Interviewer: Which surface of the target does the binder cover?

Designer: The target is a YhcH/YjgK/YiaL family protein from unclassified candidate division NC10, and this sequence may be just one domain of it. The minibinder, 65 residues long, covers its N-terminus, a nearby loop and an exposed strand edge. Every structure and affinity we discuss is a computed prediction, with no binding experiment behind it.

Interviewer: The target sequence is: MICGRVDGWRCIEGIEGLEAGFEFLEKADPATLPLGKHEIQDDAVFALAMKASSKTTDEARFESHRDYIDIQCLLSGEEMIGVAPTGQLQGATTYDAAKDLVFYATPERYHELAIPPGHFAVFFPWEGHMPMCHSGGPHELHKVVIKVRVDHWKSHRTR

The starting binder is: RPRIYAILSLDLELIPDVDPDDYEIITDDALPLKYEGEDYYVALARSRSTGQLYFALYEPEDYLR

How do they fit together?

Designer: The binder's third strand pairs with the target's edge: binder Pro32 and Lys34 make backbone hydrogen bonds with target Ala114 and Glu112. Binder Leu12 and Phe55 touch target Met1, while binder Arg46 forms a salt bridge with target Glu13. Each variant mutates the binder and is compared with the baseline, the best design so far.

Interviewer: What does P32K do in that third strand?

Designer: Predicted affinity decreases sharply. Pro32 rests against target Ala114 as well as bonding to its backbone, and with lysine the binder can't be placed reliably. Proline's ring restricts the backbone, so it may hold the strand in a shape suited to pairing.

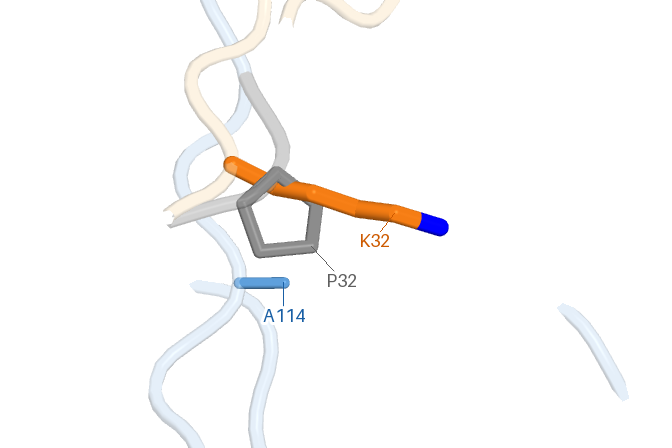
P32K laid onto the earlier design's pose near target Ala114, with the old side chain gray, the new one orange and target residues blue. Dashes in these pictures mark polar contacts in a single prediction; the text follows the consensus of the predictions, so the two can differ.

Interviewer: And L53A, in the fifth strand?

Designer: It brings a large decrease in predicted affinity. Leu53 lies against target Glu13, and the alanine variant has no dependable docking arrangement. A lone methyl group probably leaves too little to support that target loop.

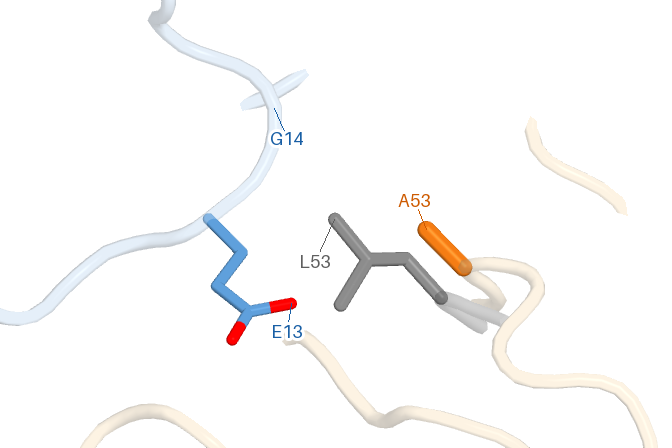
L53A with target Glu13 and Gly14.

Interviewer: Back in the third strand, how does Y35F fare?

Designer: Predicted affinity decreases steeply. Tyr35 sits against target His111, and although phenylalanine keeps the ring, the complex becomes uncertain. That suggests the hydroxyl matters, but the contacts don't reveal why.

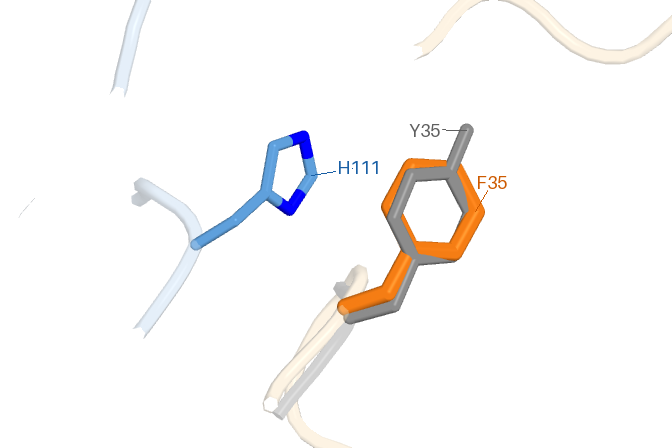
Y35F laid onto the earlier design's pose, beside target His111.

Interviewer: What about Y35M?

Designer: Again predicted affinity decreases a great deal, with no trustworthy placement. Methionine offers target His111 a flexible, nonpolar chain in place of a flat ring. Both replacements lack the hydroxyl, so I infer that hydrophobicity alone isn't enough here.

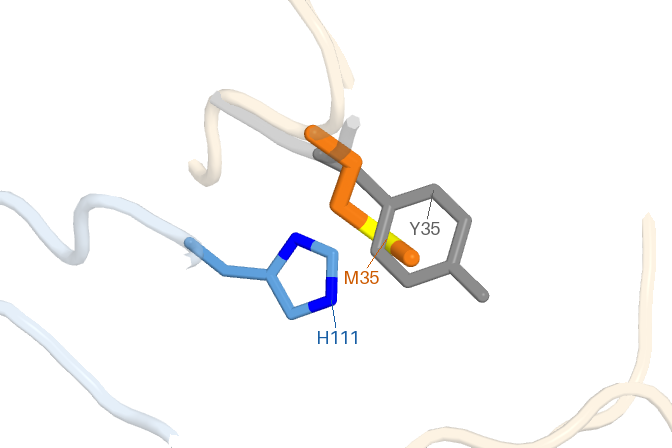
L35 position close-up is Y35M, with target His111.

Interviewer: What happens with L33F, on the same strand?

Designer: Predicted affinity increases substantially. Leu33 touches only target Leu113, whereas Phe33 also reaches Met1, His111 and Glu112. The broader ring seems to fill the space between the target's N-terminus and its strand edge.

Elsewhere, binder Ile26 gains contact with target Glu13, and binder Phe55 with target Ile2. Binder Leu10 loses its backbone hydrogen bond to target Met1, and binder Asp11 no longer sits close to the like-charged target Glu127. These shifts may contribute too. L33F becomes the baseline.

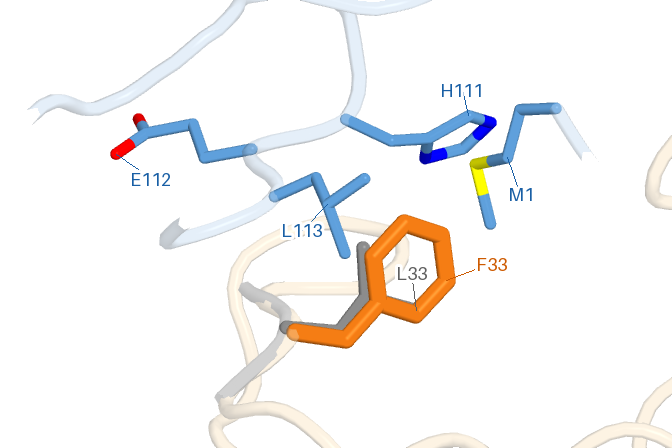
L33F with target Met1, His111, Glu112 and Leu113.

Interviewer: On that baseline, what does L44Q do in the fourth strand?

Designer: The decrease in predicted affinity is large. Leu44 rests on target Ile2, while glutamine only grazes Met1, Ile2 and Cys3. Binder Phe55 loses its contact with Ile2 as well. A polar amide is probably a poor partner for this oily patch.

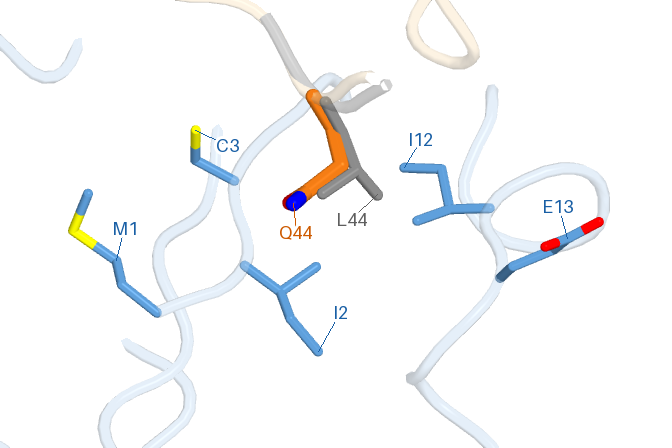
L44Q with target Met1, Ile2, Cys3, Ile12 and Glu13.

Interviewer: And L53H?

Designer: Predicted affinity decreases, though less severely than for L53A against its own baseline. Histidine touches target Glu13 just as leucine does, so the contacts don't explain the loss. Taken together, the variants suggest that bulk helps here and that leucine's nonpolar shape fits better.

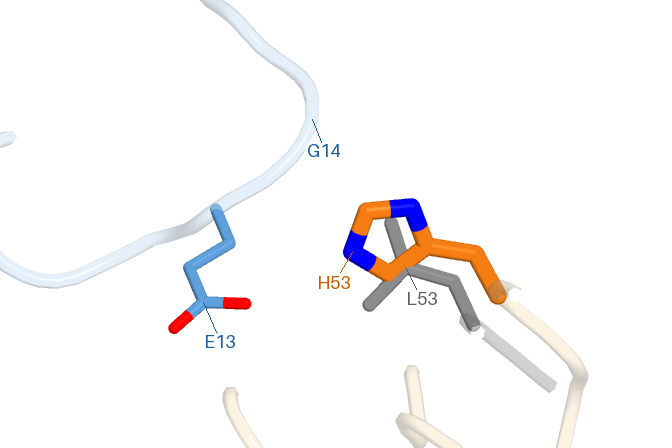
L53H with target Glu13 and Gly14.

Interviewer: How does F55K turn out, also in the fifth strand?

Designer: Predicted affinity decreases markedly. Phe55 covers target Met1 and Ile2, and lysine trades that for a hydrogen bond to the Met1 backbone. The bond apparently can't repay the lost hydrophobic contact and the cost of bringing a charge into that patch.

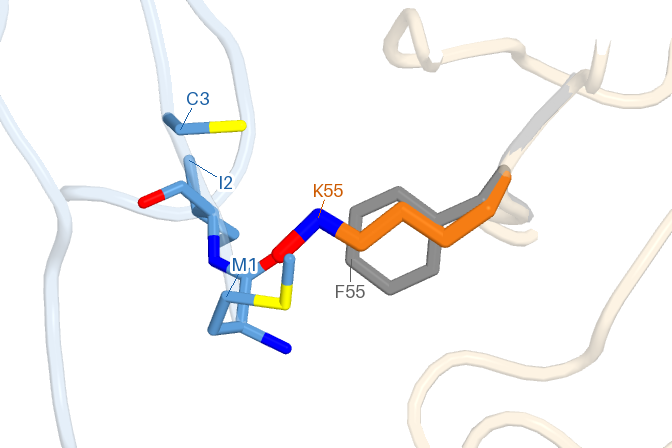
F55K with target Met1, Ile2 and Cys3.

Interviewer: What about L31K, in the third strand?

Designer: There is a steep decrease in predicted affinity. Leu31 nestles among target Cys3, Leu113, Pro116 and His119, and with lysine the binder finds no convincing position. That pocket is mostly nonpolar, so a charged tip would probably be costly to bury.

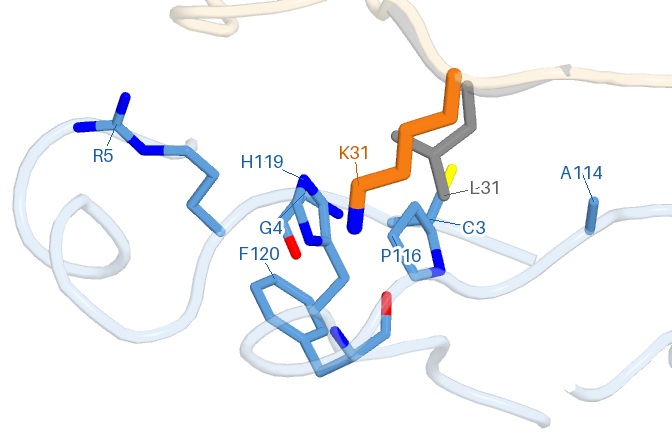
L31K laid onto the earlier design's pose, with target Cys3, Gly4, Arg5, Ala114, Pro116, His119 and Phe120.

Interviewer: And K34H, further along?

Designer: Predicted affinity decreases heavily. Lys34 pairs with the backbone of target Glu112 and lies against that residue, but the histidine variant's placement is unreliable. Histidine could in principle make the same backbone bond, which points to the side chain. Lysine's length and positive charge may suit an acidic neighbor better.

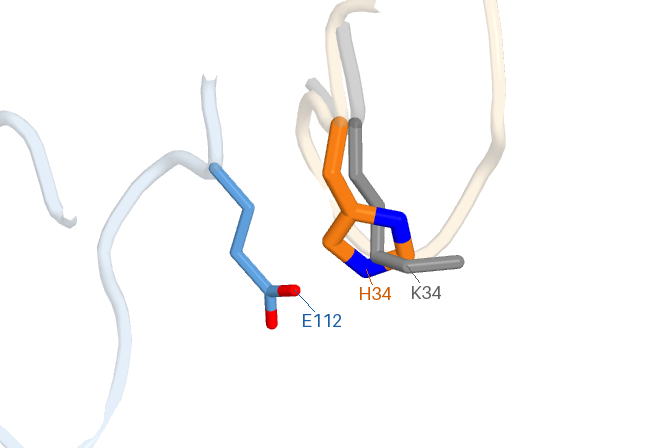
K34H laid onto the earlier design's pose, beside target Glu112.

Interviewer: What does L31V give?

Designer: A large decrease in predicted affinity, again without a credible complex. Valine is nonpolar, but it is shorter and branches close to the backbone, so it may fail to span the pocket from target Cys3 to Pro116. Alongside L31K, this suggests the site needs both leucine's chemistry and its reach.

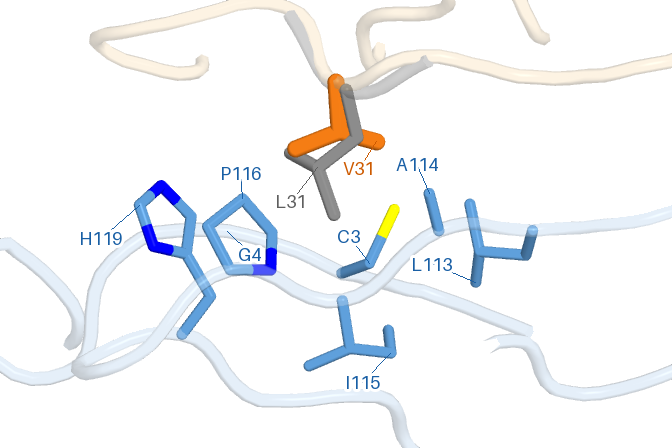
L31V laid onto the earlier design's pose, with target Cys3, Gly4, Leu113, Ala114, Ile115, Pro116 and His119.

Interviewer: How about L44M?

Designer: Predicted affinity decreases sharply. Methionine still touches target Ile2, but binder Phe33 loses target Met1 and binder Phe55 loses Ile2. Like glutamine, methionine lacks leucine's branching, so I suspect that shape helps seat the surrounding aromatic rings.

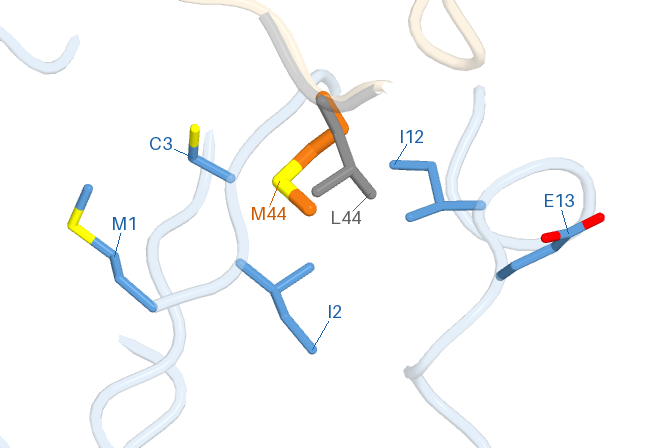
L44M with target Met1, Ile2, Cys3, Ile12 and Glu13.

Interviewer: What happens with D29L, in the loop before the third strand?

Designer: Predicted affinity decreases by a wide margin. Asp29 lies against target Arg5 and hydrogen-bonds to target His119, and with leucine the docking is uncertain. Leucine's side chain can't make that bond, and it removes a negative charge that plausibly suits the arginine.

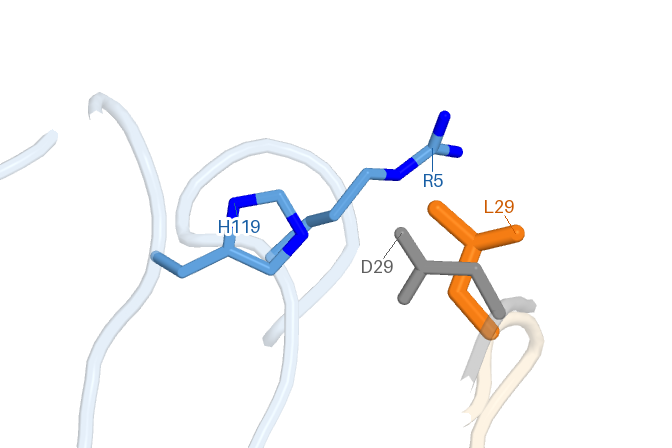
D29L with target Arg5 and His119.

Interviewer: And R46T, in the fourth strand?

Designer: The result is a major decrease in predicted affinity. Arg46 lies along target Glu13 and forms the salt bridge with it, while the threonine variant can't be positioned with confidence. Short, neutral threonine presumably offers neither the reach nor the charge.

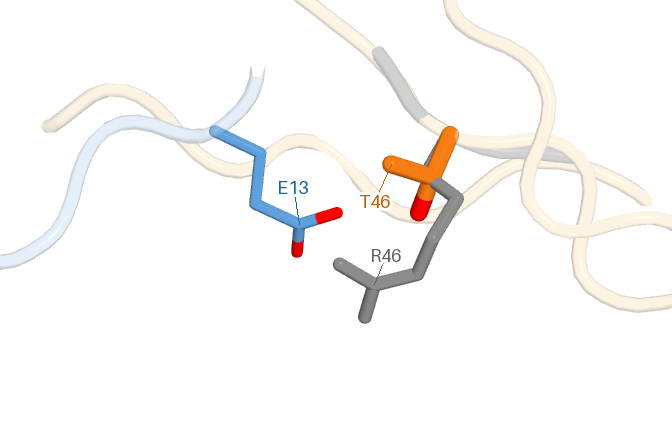
R46T laid onto the earlier design's pose, beside target Glu13.

Interviewer: What does P32K do now that Phe33 is next door?

Designer: Predicted affinity again decreases greatly. Pro32 makes the same backbone bond and contact with target Ala114 as before, and lysine again leaves the complex in doubt. The improved neighbor doesn't seem to relieve the need for proline.

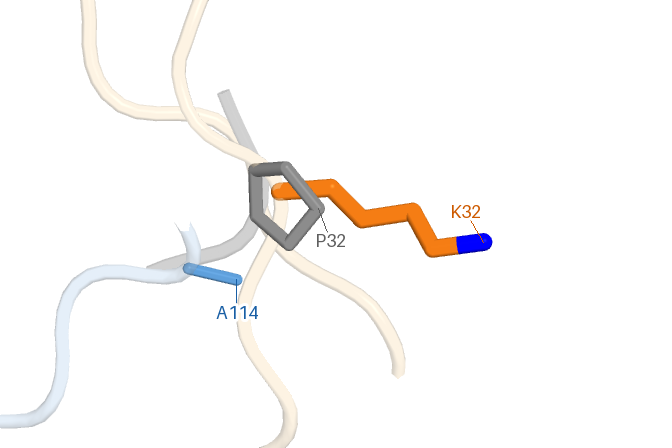
P32K laid onto the earlier design's pose, beside target Ala114.

Interviewer: What about E36N, in the loop after that strand?

Designer: Predicted affinity increases, though less than with L33F. Glu36 has backbone-mediated hydrogen bonds to target Arg109 and His111, and Asn36 keeps only the one to His111, so the contacts don't account for the gain. Asparagine may suit the loop's shape, or shedding a negative charge may help near target Glu112, but both are guesses. The baseline is now L33F/E36N.

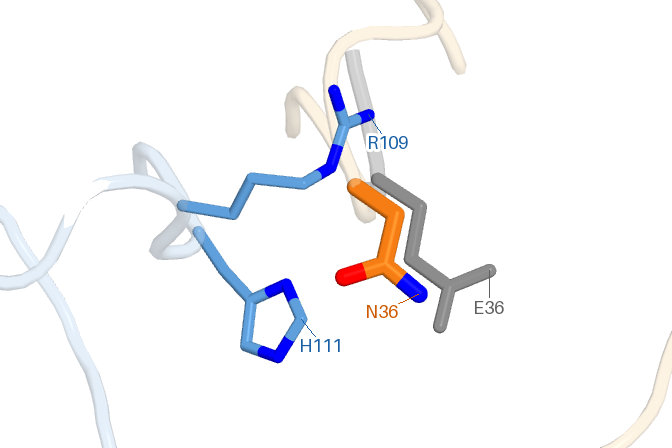
E36N with target Arg109 and His111.

Interviewer: How does L44M fare on this baseline?

Designer: Once more the decrease in predicted affinity is large. Methionine keeps leucine's contact with target Ile2, and binder Phe55 again loses its own. That loss accompanies every replacement tried at position 44, which supports the idea that Leu44 helps position Phe55.

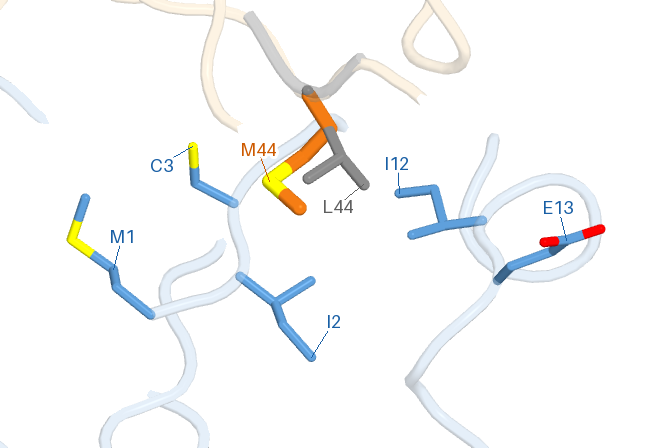
L44M with target Met1, Ile2, Cys3, Ile12 and Glu13.

Interviewer: And D29W?

Designer: Predicted affinity decreases drastically, and no reliable arrangement emerges. Tryptophan replaces the small carboxylate that meets target Arg5 and His119 with a bulky, neutral ring system. As with leucine, the loss of that charged hydrogen-bond acceptor is a likely cause, and crowding may add to it.

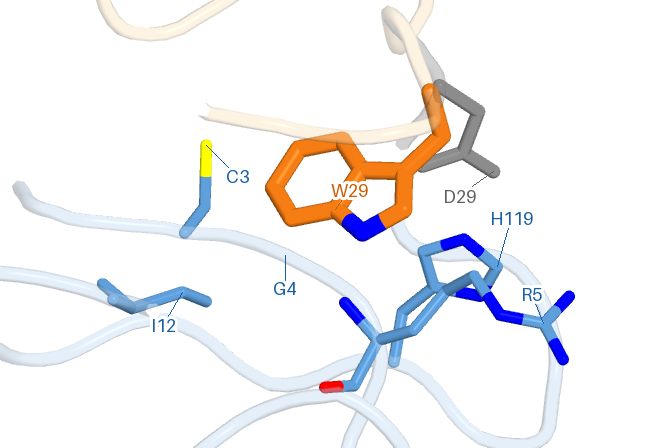
D29W laid onto the earlier design's pose, with target Cys3, Gly4, Arg5, Ile12 and His119.

Interviewer: Which design comes out best overall?

Designer: L33F/E36N does. Its predicted affinity is far above that of the starting binder, and its interface is modelled with confidence.

Its sequence is: RPRIYAILSLDLELIPDVDPDDYEIITDDALPFKYNGEDYYVALARSRSTGQLYFALYEPEDYLR

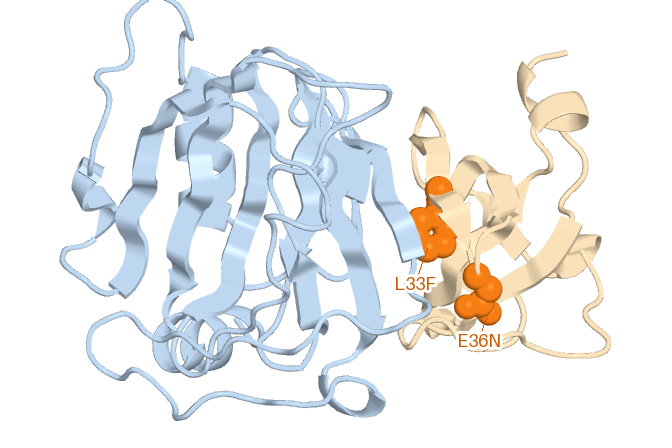
The whole final complex, with the target pale blue, the binder pale orange and the side chains that differ from the start as orange spheres.

Interviewer: So what does this target want from a binder?

Designer: The predictions favor a strand paired with the target's edge at Glu112 and Ala114, with closely fitted side chains along it. On the binder, that means Leu31 in the pocket by target Cys3 and Pro116, proline at 32, and Phe33 bridging target Met1 and Leu113. Lys34 lies against target Glu112 and Tyr35 against His111, followed by asparagine in preference to glutamate at 36.

They also favor binder Leu44 and Phe55 as a hydrophobic cover for the target's N-terminus. Charge belongs at specific partners: binder Asp29 by target Arg5 and His119, and binder Arg46 at target Glu13, with binder Leu53 alongside.

The things to avoid are charged or polar groups in the nonpolar patches, shorter side chains at 31 or 53, and the loss of those charged partners. Even mild-looking swaps such as Y35F, L31V and L44M carry large predicted costs, so exact shape and chemistry appear to matter on this surface.